# Mutating a minibinder against FliT

The target was the flagellar protein FliT from unclassified Zetaproteobacteria.

Target sequence: MNNLSFEQQLKRCQDALDTFNQCIRKRNWARLEVNGNAINREMKQLQLLFAKAPDLDVEMQNRMRYLEIKFRRVQRQLAAQMGAVQEDLVMLERGIRRADTIRATLHG

Starting binder sequence: MEEIKDFFRYFNIVNELAEAIFDIFNDDDLDDEEKKERLRAEIREARQAIKDFPGDDYIEFLRYVKAIGTILSELQPELRDILEEVVEELIEEL

Folding the sequences together gives this model.
Amino acid sequence: MNNLSFEQQLKRCQDALDTFNQCIRKRNWARLEVNGNAINREMKQLQLLFAKAPDLDVEMQNRMRYLEIKFRRVQRQLAAQMGAVQEDLVMLERGIRRADTIRATLHG
Amino acid sequence: MEEIKDFFRYFNIVNELAEAIFDIFNDDDLDDEEKKERLRAEIREARQAIKDFPGDDYIEFLRYVKAIGTILSELQPELRDILEEVVEELIEEL
Repeated sequence: MNNLSFEQQLKRCQDALDTFNQCIRKRNWARLEVNGNAINREMKQLQLLFAKAPDLDVEMQNRMRYLEIKFRRVQRQLAAQMGAVQEDLVMLERGIRRADTIRATLHG
Repeated sequence: MEEIKDFFRYFNIVNELAEAIFDIFNDDDLDDEEKKERLRAEIREARQAIKDFPGDDYIEFLRYVKAIGTILSELQPELRDILEEVVEELIEEL
């Protein structure tokens, strides 16, 4: 099956993320949508390959974890770059933590 | 393997919403009220899908939605009020 094909597709996902991150760093917002769409296409192909052969060896599992870490870092960098941390998001975060505390108390 | 499936689900929710937001804002056939209604529906669908994820993922989701709105406000300033109204509604529903 397709560790080589999966590995190649994973590399394409990583490369698409790098291109997207360069758009963020250069503030090239006009190309952000196109490059985001490229990530989506490459990730859909990766998901199809995973569905066909989900038993990844340890190396591929680690590379998938790295891909997720990288994606979440890019997501946070975009939010930070655009100043998306606002009073309303802070208030929401406080509410979620409060709800988690109440839940823990009731189950305690 | 479950963690990889969870990442794929999270990625799909976030990026499908991002695509929908860009598509709605770029649709010149929609007036402002139609854009609000479509945005509201899409964001509510994504929020429902992400509900099963930890609260930190939901916060990251909202930050991402806000960041997209900021970019759109720089590209199309006339649409800023639409996104702010929808985001405020999402916050109030929590």

All structures and binding effects described here were predicted by computation, and none was measured.

## Mutant 1: E to Q at position 60

E to Q at position 60 likely made the binder neither tighter nor looser than its parent, the best design so far and here the starting sequence. In binder helix 3, glutamate and glutamine both rested against target R76, suggesting that this contact did not need a negative charge. The mutation was not kept.

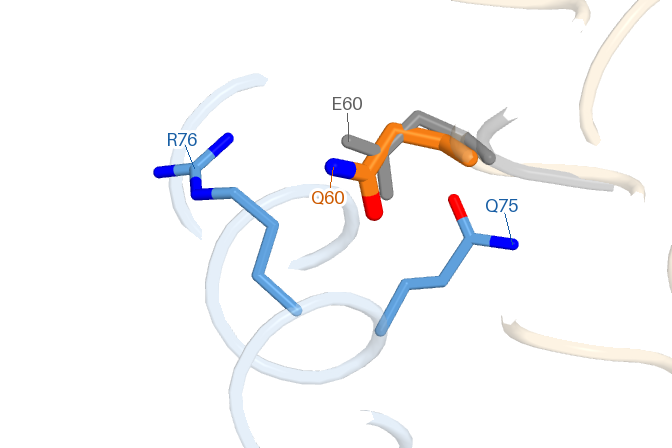
E to Q at position 60, with the old side chain in gray, the new one in orange and target Q75 and R76 in blue. Dashes in these pictures mark polar contacts in a single prediction; the text counts only contacts that most of the models share.

## Mutant 2: I to E at position 71

E in place of I at position 71 appeared to impair predicted binding. The isoleucine, in helix 3, had touched target W29 and M82, whereas glutamate held only M82. A carboxylate is costly to take out of water and probably suited this nonpolar patch poorly. The parent was retained.

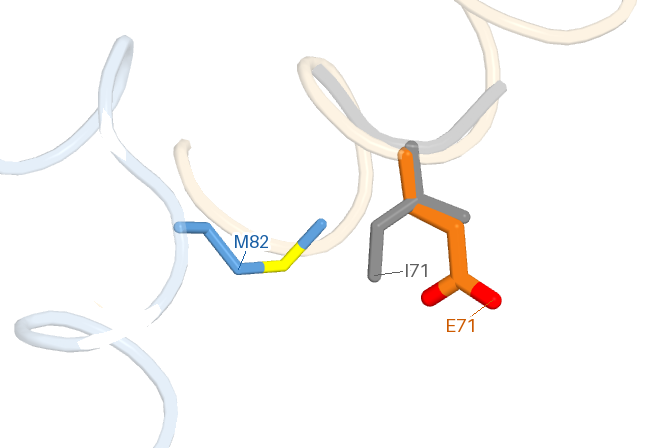
I to E at position 71 beside target M82, with the old binder overlaid on the new pose.

## Mutant 3: E to Q at position 16

Modelling E to Q at position 16 suggested unchanged binding. The glutamate, in helix 1, had only grazed target K44, and glutamine found no lasting partner. There was apparently little interaction to lose, and the parent stayed.

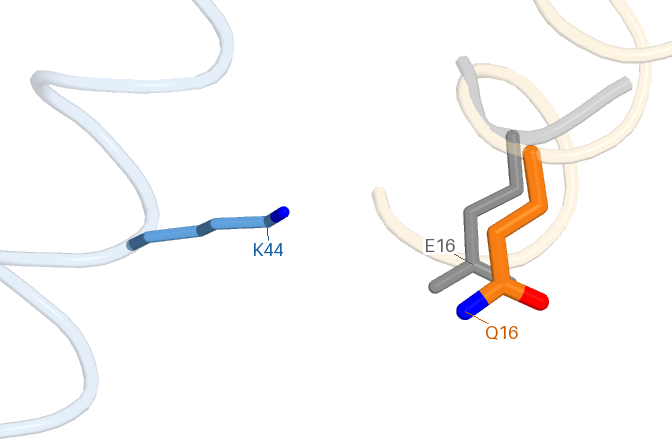
E to Q at position 16, shown with target K44.

## Mutant 4: D to Y at position 23

D to Y at position 23 was predicted to leave the binder about as tight as the parent. The aspartate in helix 1 had sat near target E33, another negative charge, while tyrosine made no persistent contact. Removing a possible repulsion brought no evident benefit, perhaps because water already screened it. D23 was retained.

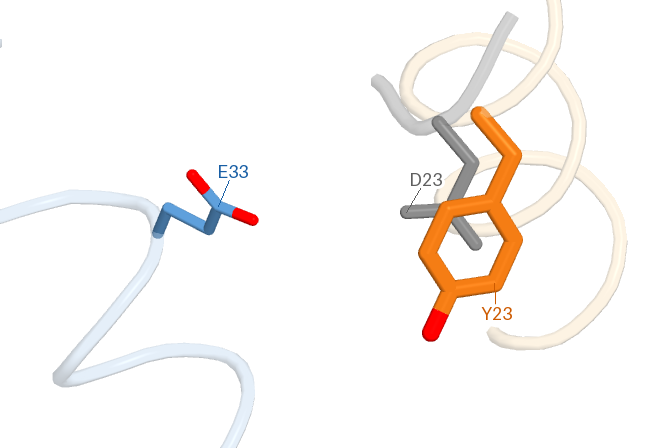
D to Y at position 23, shown with target E33.

## Mutant 5: I to V at position 4, E to L at 19, R to P at 63 and E to K at 74

Together, these four mutations appeared to have no effect on computed binding. V4 preserved the isoleucine's contacts with target F50 and M64. L19 and K74 gave up hydrogen bonds to target N40 and W29, respectively, and P63 only brushed target A79 where arginine had lain against L89.

The binder also shifted, with its N15 hydrogen bonding to target N40 and its I68 meeting target L78. These gains may have offset the losses, but the individual effects could not be separated. None of the mutations was carried forward.

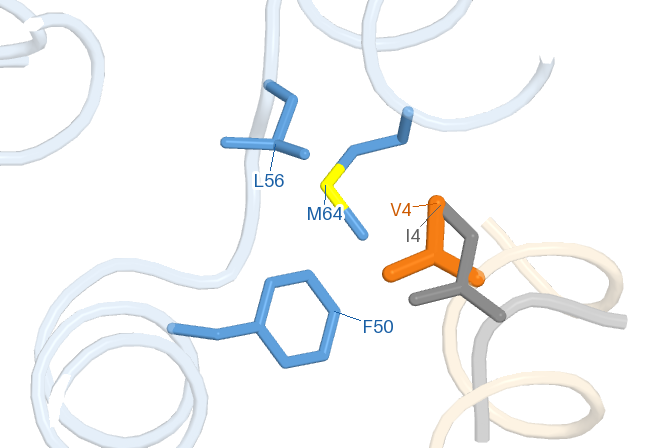
I to V at position 4, shown with target F50, L56 and M64.

## Mutant 6: N to Q at position 15

Modelling N to Q at position 15 suggested better binding. In the parent, this helix 1 asparagine had scarcely reached target F71. Glutamine packed against both F71 and N40 of the target and hydrogen bonded to N40. Its extra methylene plausibly let the amide reach a polar partner while the side chain lay along the aromatic ring. This mutant became the parent.

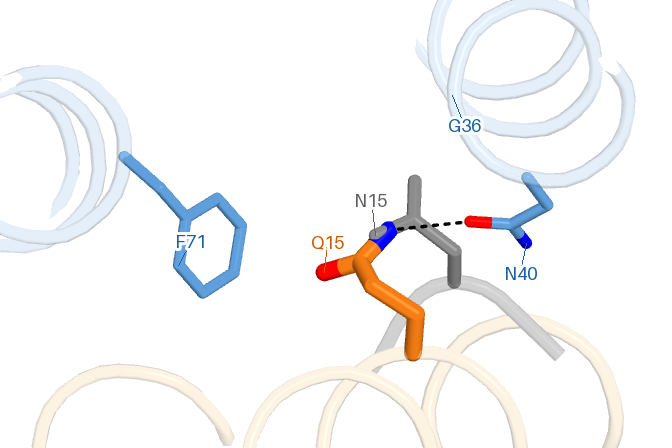
N to Q at position 15, shown with target G36, N40 and F71.

## Mutant 7: I to E at position 4

I to E at position 4 was predicted to make a far looser binder. Near the start of helix 1, the isoleucine had nestled against target F50, Q61 and M64. The mutant could not be placed reliably on the target, so its contacts were unknown. Pushing a charge into a largely hydrophobic site was the likely cause, and the mutation was dropped.

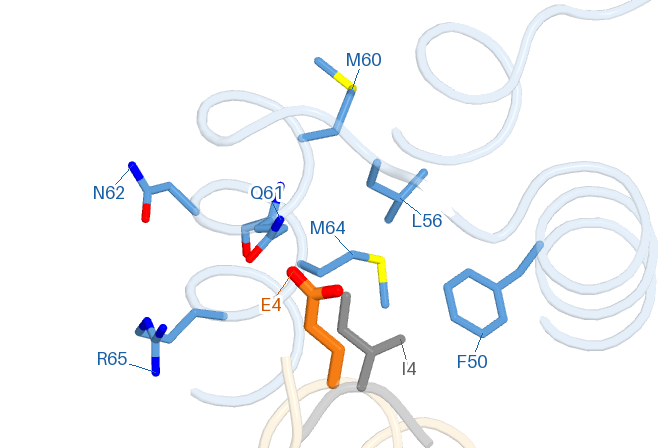
I to E at position 4, overlaid on the parent's pose, with target residues including F50, Q61 and M64.

## Mutant 8: I to V at position 71

I to V at position 71 appeared to improve predicted binding. In the current parent, isoleucine contacted target W29, L32, L78 and M82, and valine kept all but L78. Elsewhere, binder D56 gained a salt bridge to target R97.

Unlike the earlier glutamate, valine preserved the site's nonpolar character, and its smaller size may have let the helix settle more comfortably. The local contacts alone did not explain the gain. V71 was carried forward.

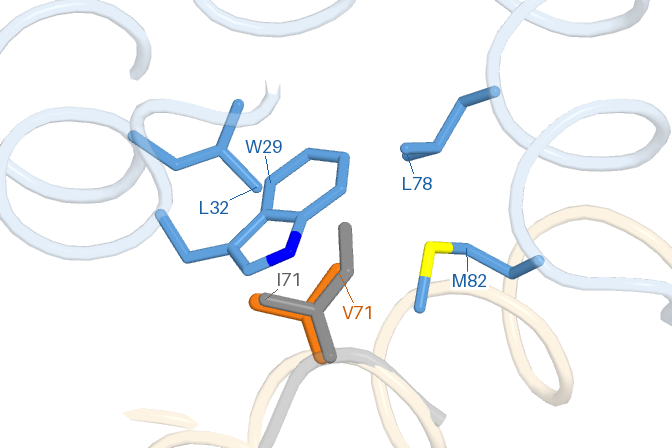
I to V at position 71 among target W29, L32, L78 and M82, with the old binder overlaid on the new pose.

## Mutant 9: V to S at position 14

The computation for V to S at position 14 suggested much poorer binding. Both side chains only skimmed target F71 and Q75, so direct contacts offered little explanation. Farther away, binder N26, D56 and Y58 lost their respective contacts with target E33, R97 and I96. Valine may have supported the packing of helix 1 within the binder in a way that a small polar residue could not. The parent was kept.

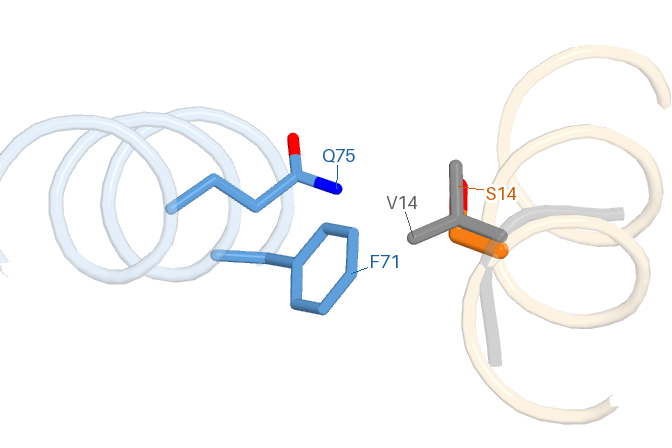
V to S at position 14, shown with target F71 and Q75.

## Mutant 10: Y to W at position 10

Y to W at position 10 likely made the binder much looser, according to the prediction. Both rings, projecting from helix 1, lay against target F71, R72 and Q75, but only tyrosine hydrogen bonded to Q75. Binder Q15 also lost target F71, and binder F22 lost target E33. The missing hydroxyl and the bulkier indole could both have contributed. Y10 stayed.

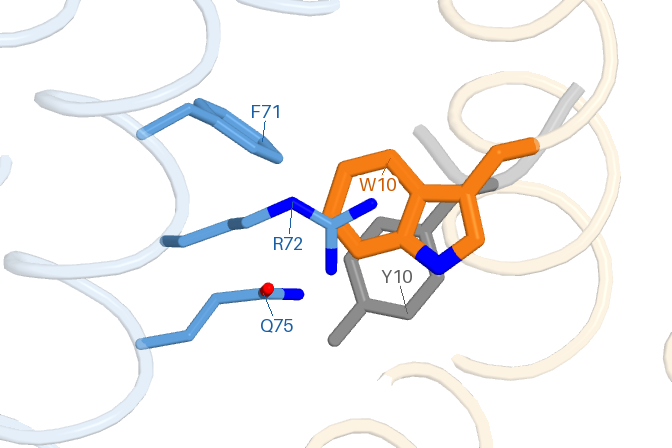
Y to W at position 10, shown with target F71, R72 and Q75.

## Mutant 11: M to S at position 1, E to Q at 60, R to Y at 63 and T to L at 70

This combination appeared to improve modelled binding. In helix 3, Y63 traded the arginine's salt bridge with target E93 for a hydrogen bond and added packing against target V85 and L89. L70 kept the threonine's contact with target M82 and also reached A84.

The other mutations shed contacts. Q60 merely leaned on target R76, where this parent's glutamate had formed salt bridges with R72 and R76. In the N-terminal loop, S1 only grazed target F50 and P54, whereas methionine had covered those along with D55, L56 and Q61. The added nonpolar packing may have outweighed these losses, although no single mutation could be credited. All four entered the new parent.

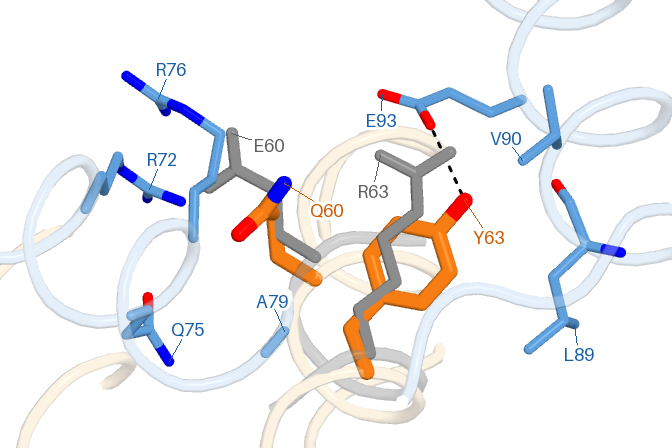
R to Y at position 63 and E to Q at position 60, with target residues including R72, R76, L89 and E93.

## Mutant 12: F to L at position 22

Modelling F to L at position 22 suggested far poorer binding. Leucine still touched target E33, as phenylalanine had. However, binder Q15 lost its hydrogen bond to target N40 and its packing against F71, while binder E19 picked up a bond to N40. The aromatic ring may have helped seat this stretch of helix 1. The mutation was discarded.

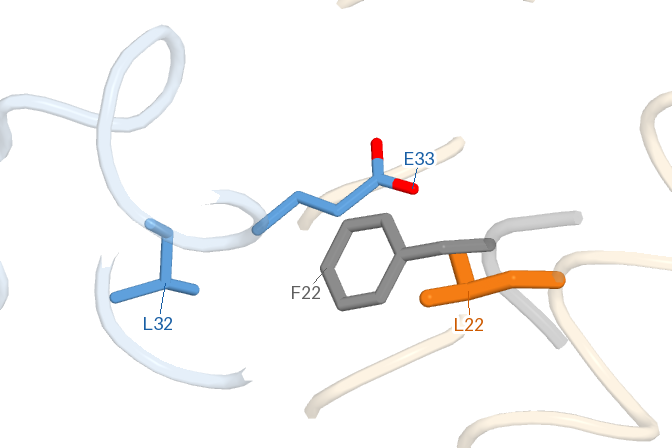
F to L at position 22, shown with target L32 and E33.

## Mutant 13: I to V at position 4

I to V at position 4, now on its own, was predicted to make the binder neither tighter nor looser. Valine maintained the contacts with target F50 and M64. Set beside the glutamate result, this implied that hydrophobicity mattered more here than one methyl group. The parent was unchanged.

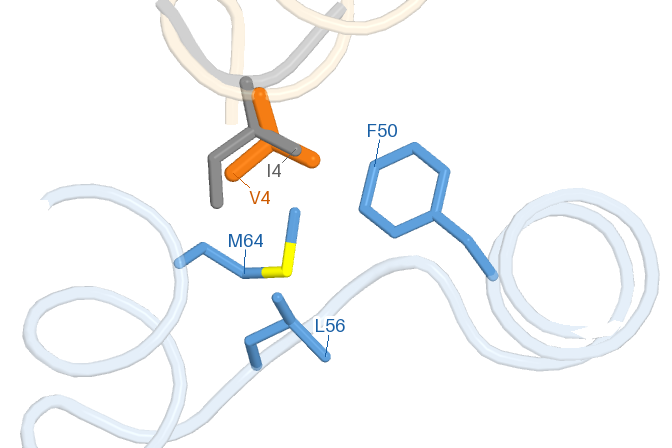
I to V at position 4 near target F50, L56 and M64, with the old binder overlaid on the new pose.

## Mutant 14: E to Q at position 19, F to L at 22, D to S at 57 and I to L at 59

These mutations together appeared to impair predicted binding severely. Position 19 remained marginal to the interface, and L22 barely reached target E33, against which phenylalanine had packed. S57 replaced a salt bridge to target R72 with a hydrogen bond, and L59 lost the isoleucine's contact with target E93.

Binder Q15 again lost its bond to target N40. Since L22 alone had been very unfavorable, it probably contributed, leaving the roles of the other three unresolved. None was kept.

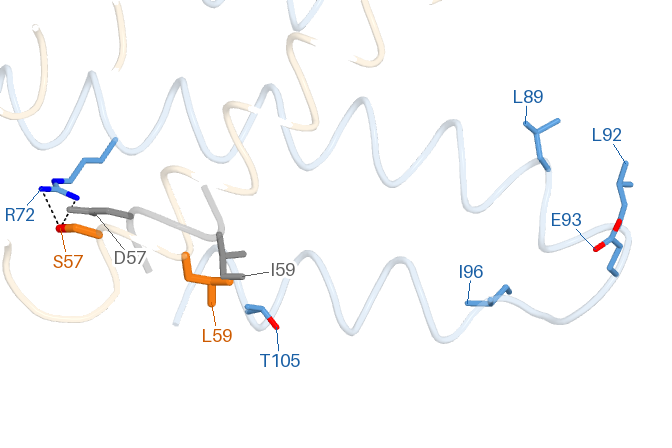
I to L at position 59 and D to S at position 57, with target residues including R72, E93 and I96.

## Mutant 15: K to W at position 5

The computation for K to W at position 5 suggested much poorer binding. Tryptophan, early in helix 1, kept the lysine's contact with target F50 and added A51. Yet binder Q15 lost its hydrogen bond to target N40, binder E74 its salt bridge to target R27, and binder L75 its contact with target W29. Accommodating the large ring may have disturbed the fit elsewhere. K5 was retained.

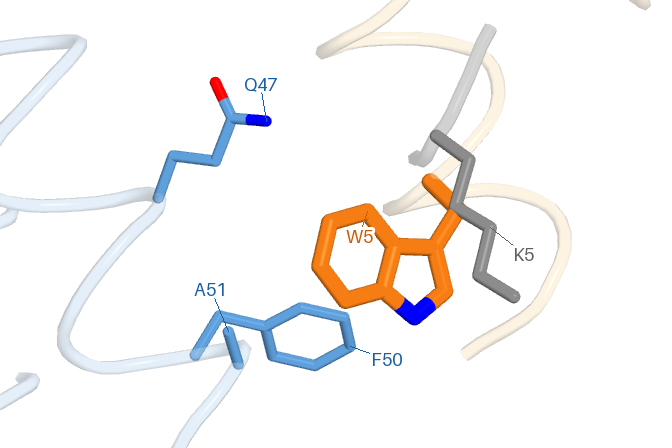
K to W at position 5, shown with target Q47, F50 and A51.

## Mutant 16: N to K at position 26

N to K at position 26 likely left the modelled binder as tight as the parent. Late in helix 1, the asparagine's hydrogen bond to target E33 gave way to packing and a salt bridge with the same residue. The cost of desolvating and ordering a flexible lysine may have cancelled the attraction. The parent stayed.

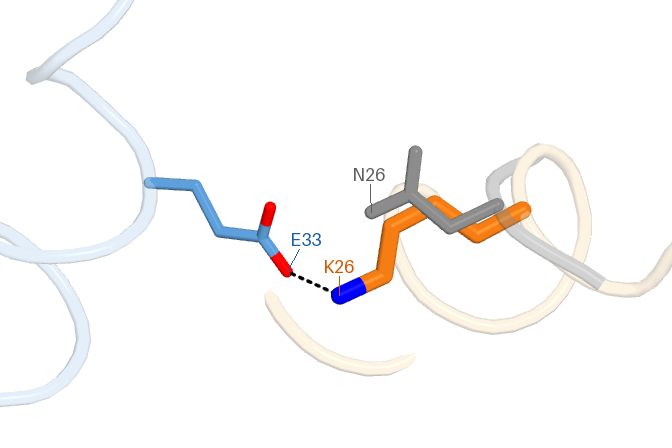
N to K at position 26, shown with target E33.

## The final design

Mutant 11 was the best design overall, with far better predicted binding than the start and a confidently modelled interface. It carried the new residues S1, Q15, Q60, Y63, L70 and V71.

Final binder sequence: SEEIKDFFRYFNIVQELAEAIFDIFNDDDLDDEEKKERLRAEIREARQAIKDFPGDDYIQFLYYVKAIGLVLSELQPELRDILEEVVEELIEEL

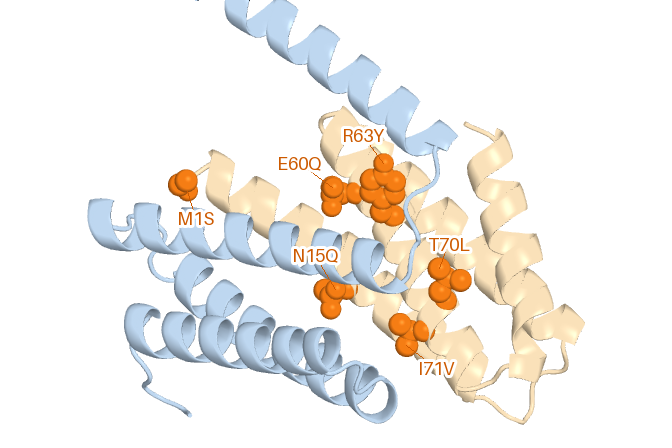
The final complex, with the target in pale blue, the binder in pale orange and side chains that differ from the start as orange spheres.

## What the predictions favored

Binder helices 1 and 3 carried most of the interface. On helix 1, F7, F8 and F11, which were never mutated, covered a hydrophobic target surface including M43, F50, M64 and F71. Around them, the predictions favored isoleucine or valine at position 4, tyrosine at 10 to bond with target Q75, and glutamine at 15 to span target N40 and F71. Binder V14 and F22 were worth preserving despite their modest direct contacts.

On helix 3, the predictions favored a compact nonpolar valine at 71, facing target W29, L32 and M82. Tyrosine at 63 and leucine at 70 extended the packing along target M82 to L89, though they were supported only as part of a group. Changing the charge at binder positions 16, 23, 26 or 60 alone made little difference.

The predictions argued against a negative charge at 4 or 71, serine at 14, leucine at 22 and tryptophan at 5 or 10. Several of these kept their local packing while contacts elsewhere disappeared, so a favored side chain had to suit both its own site and the seating of the whole binder.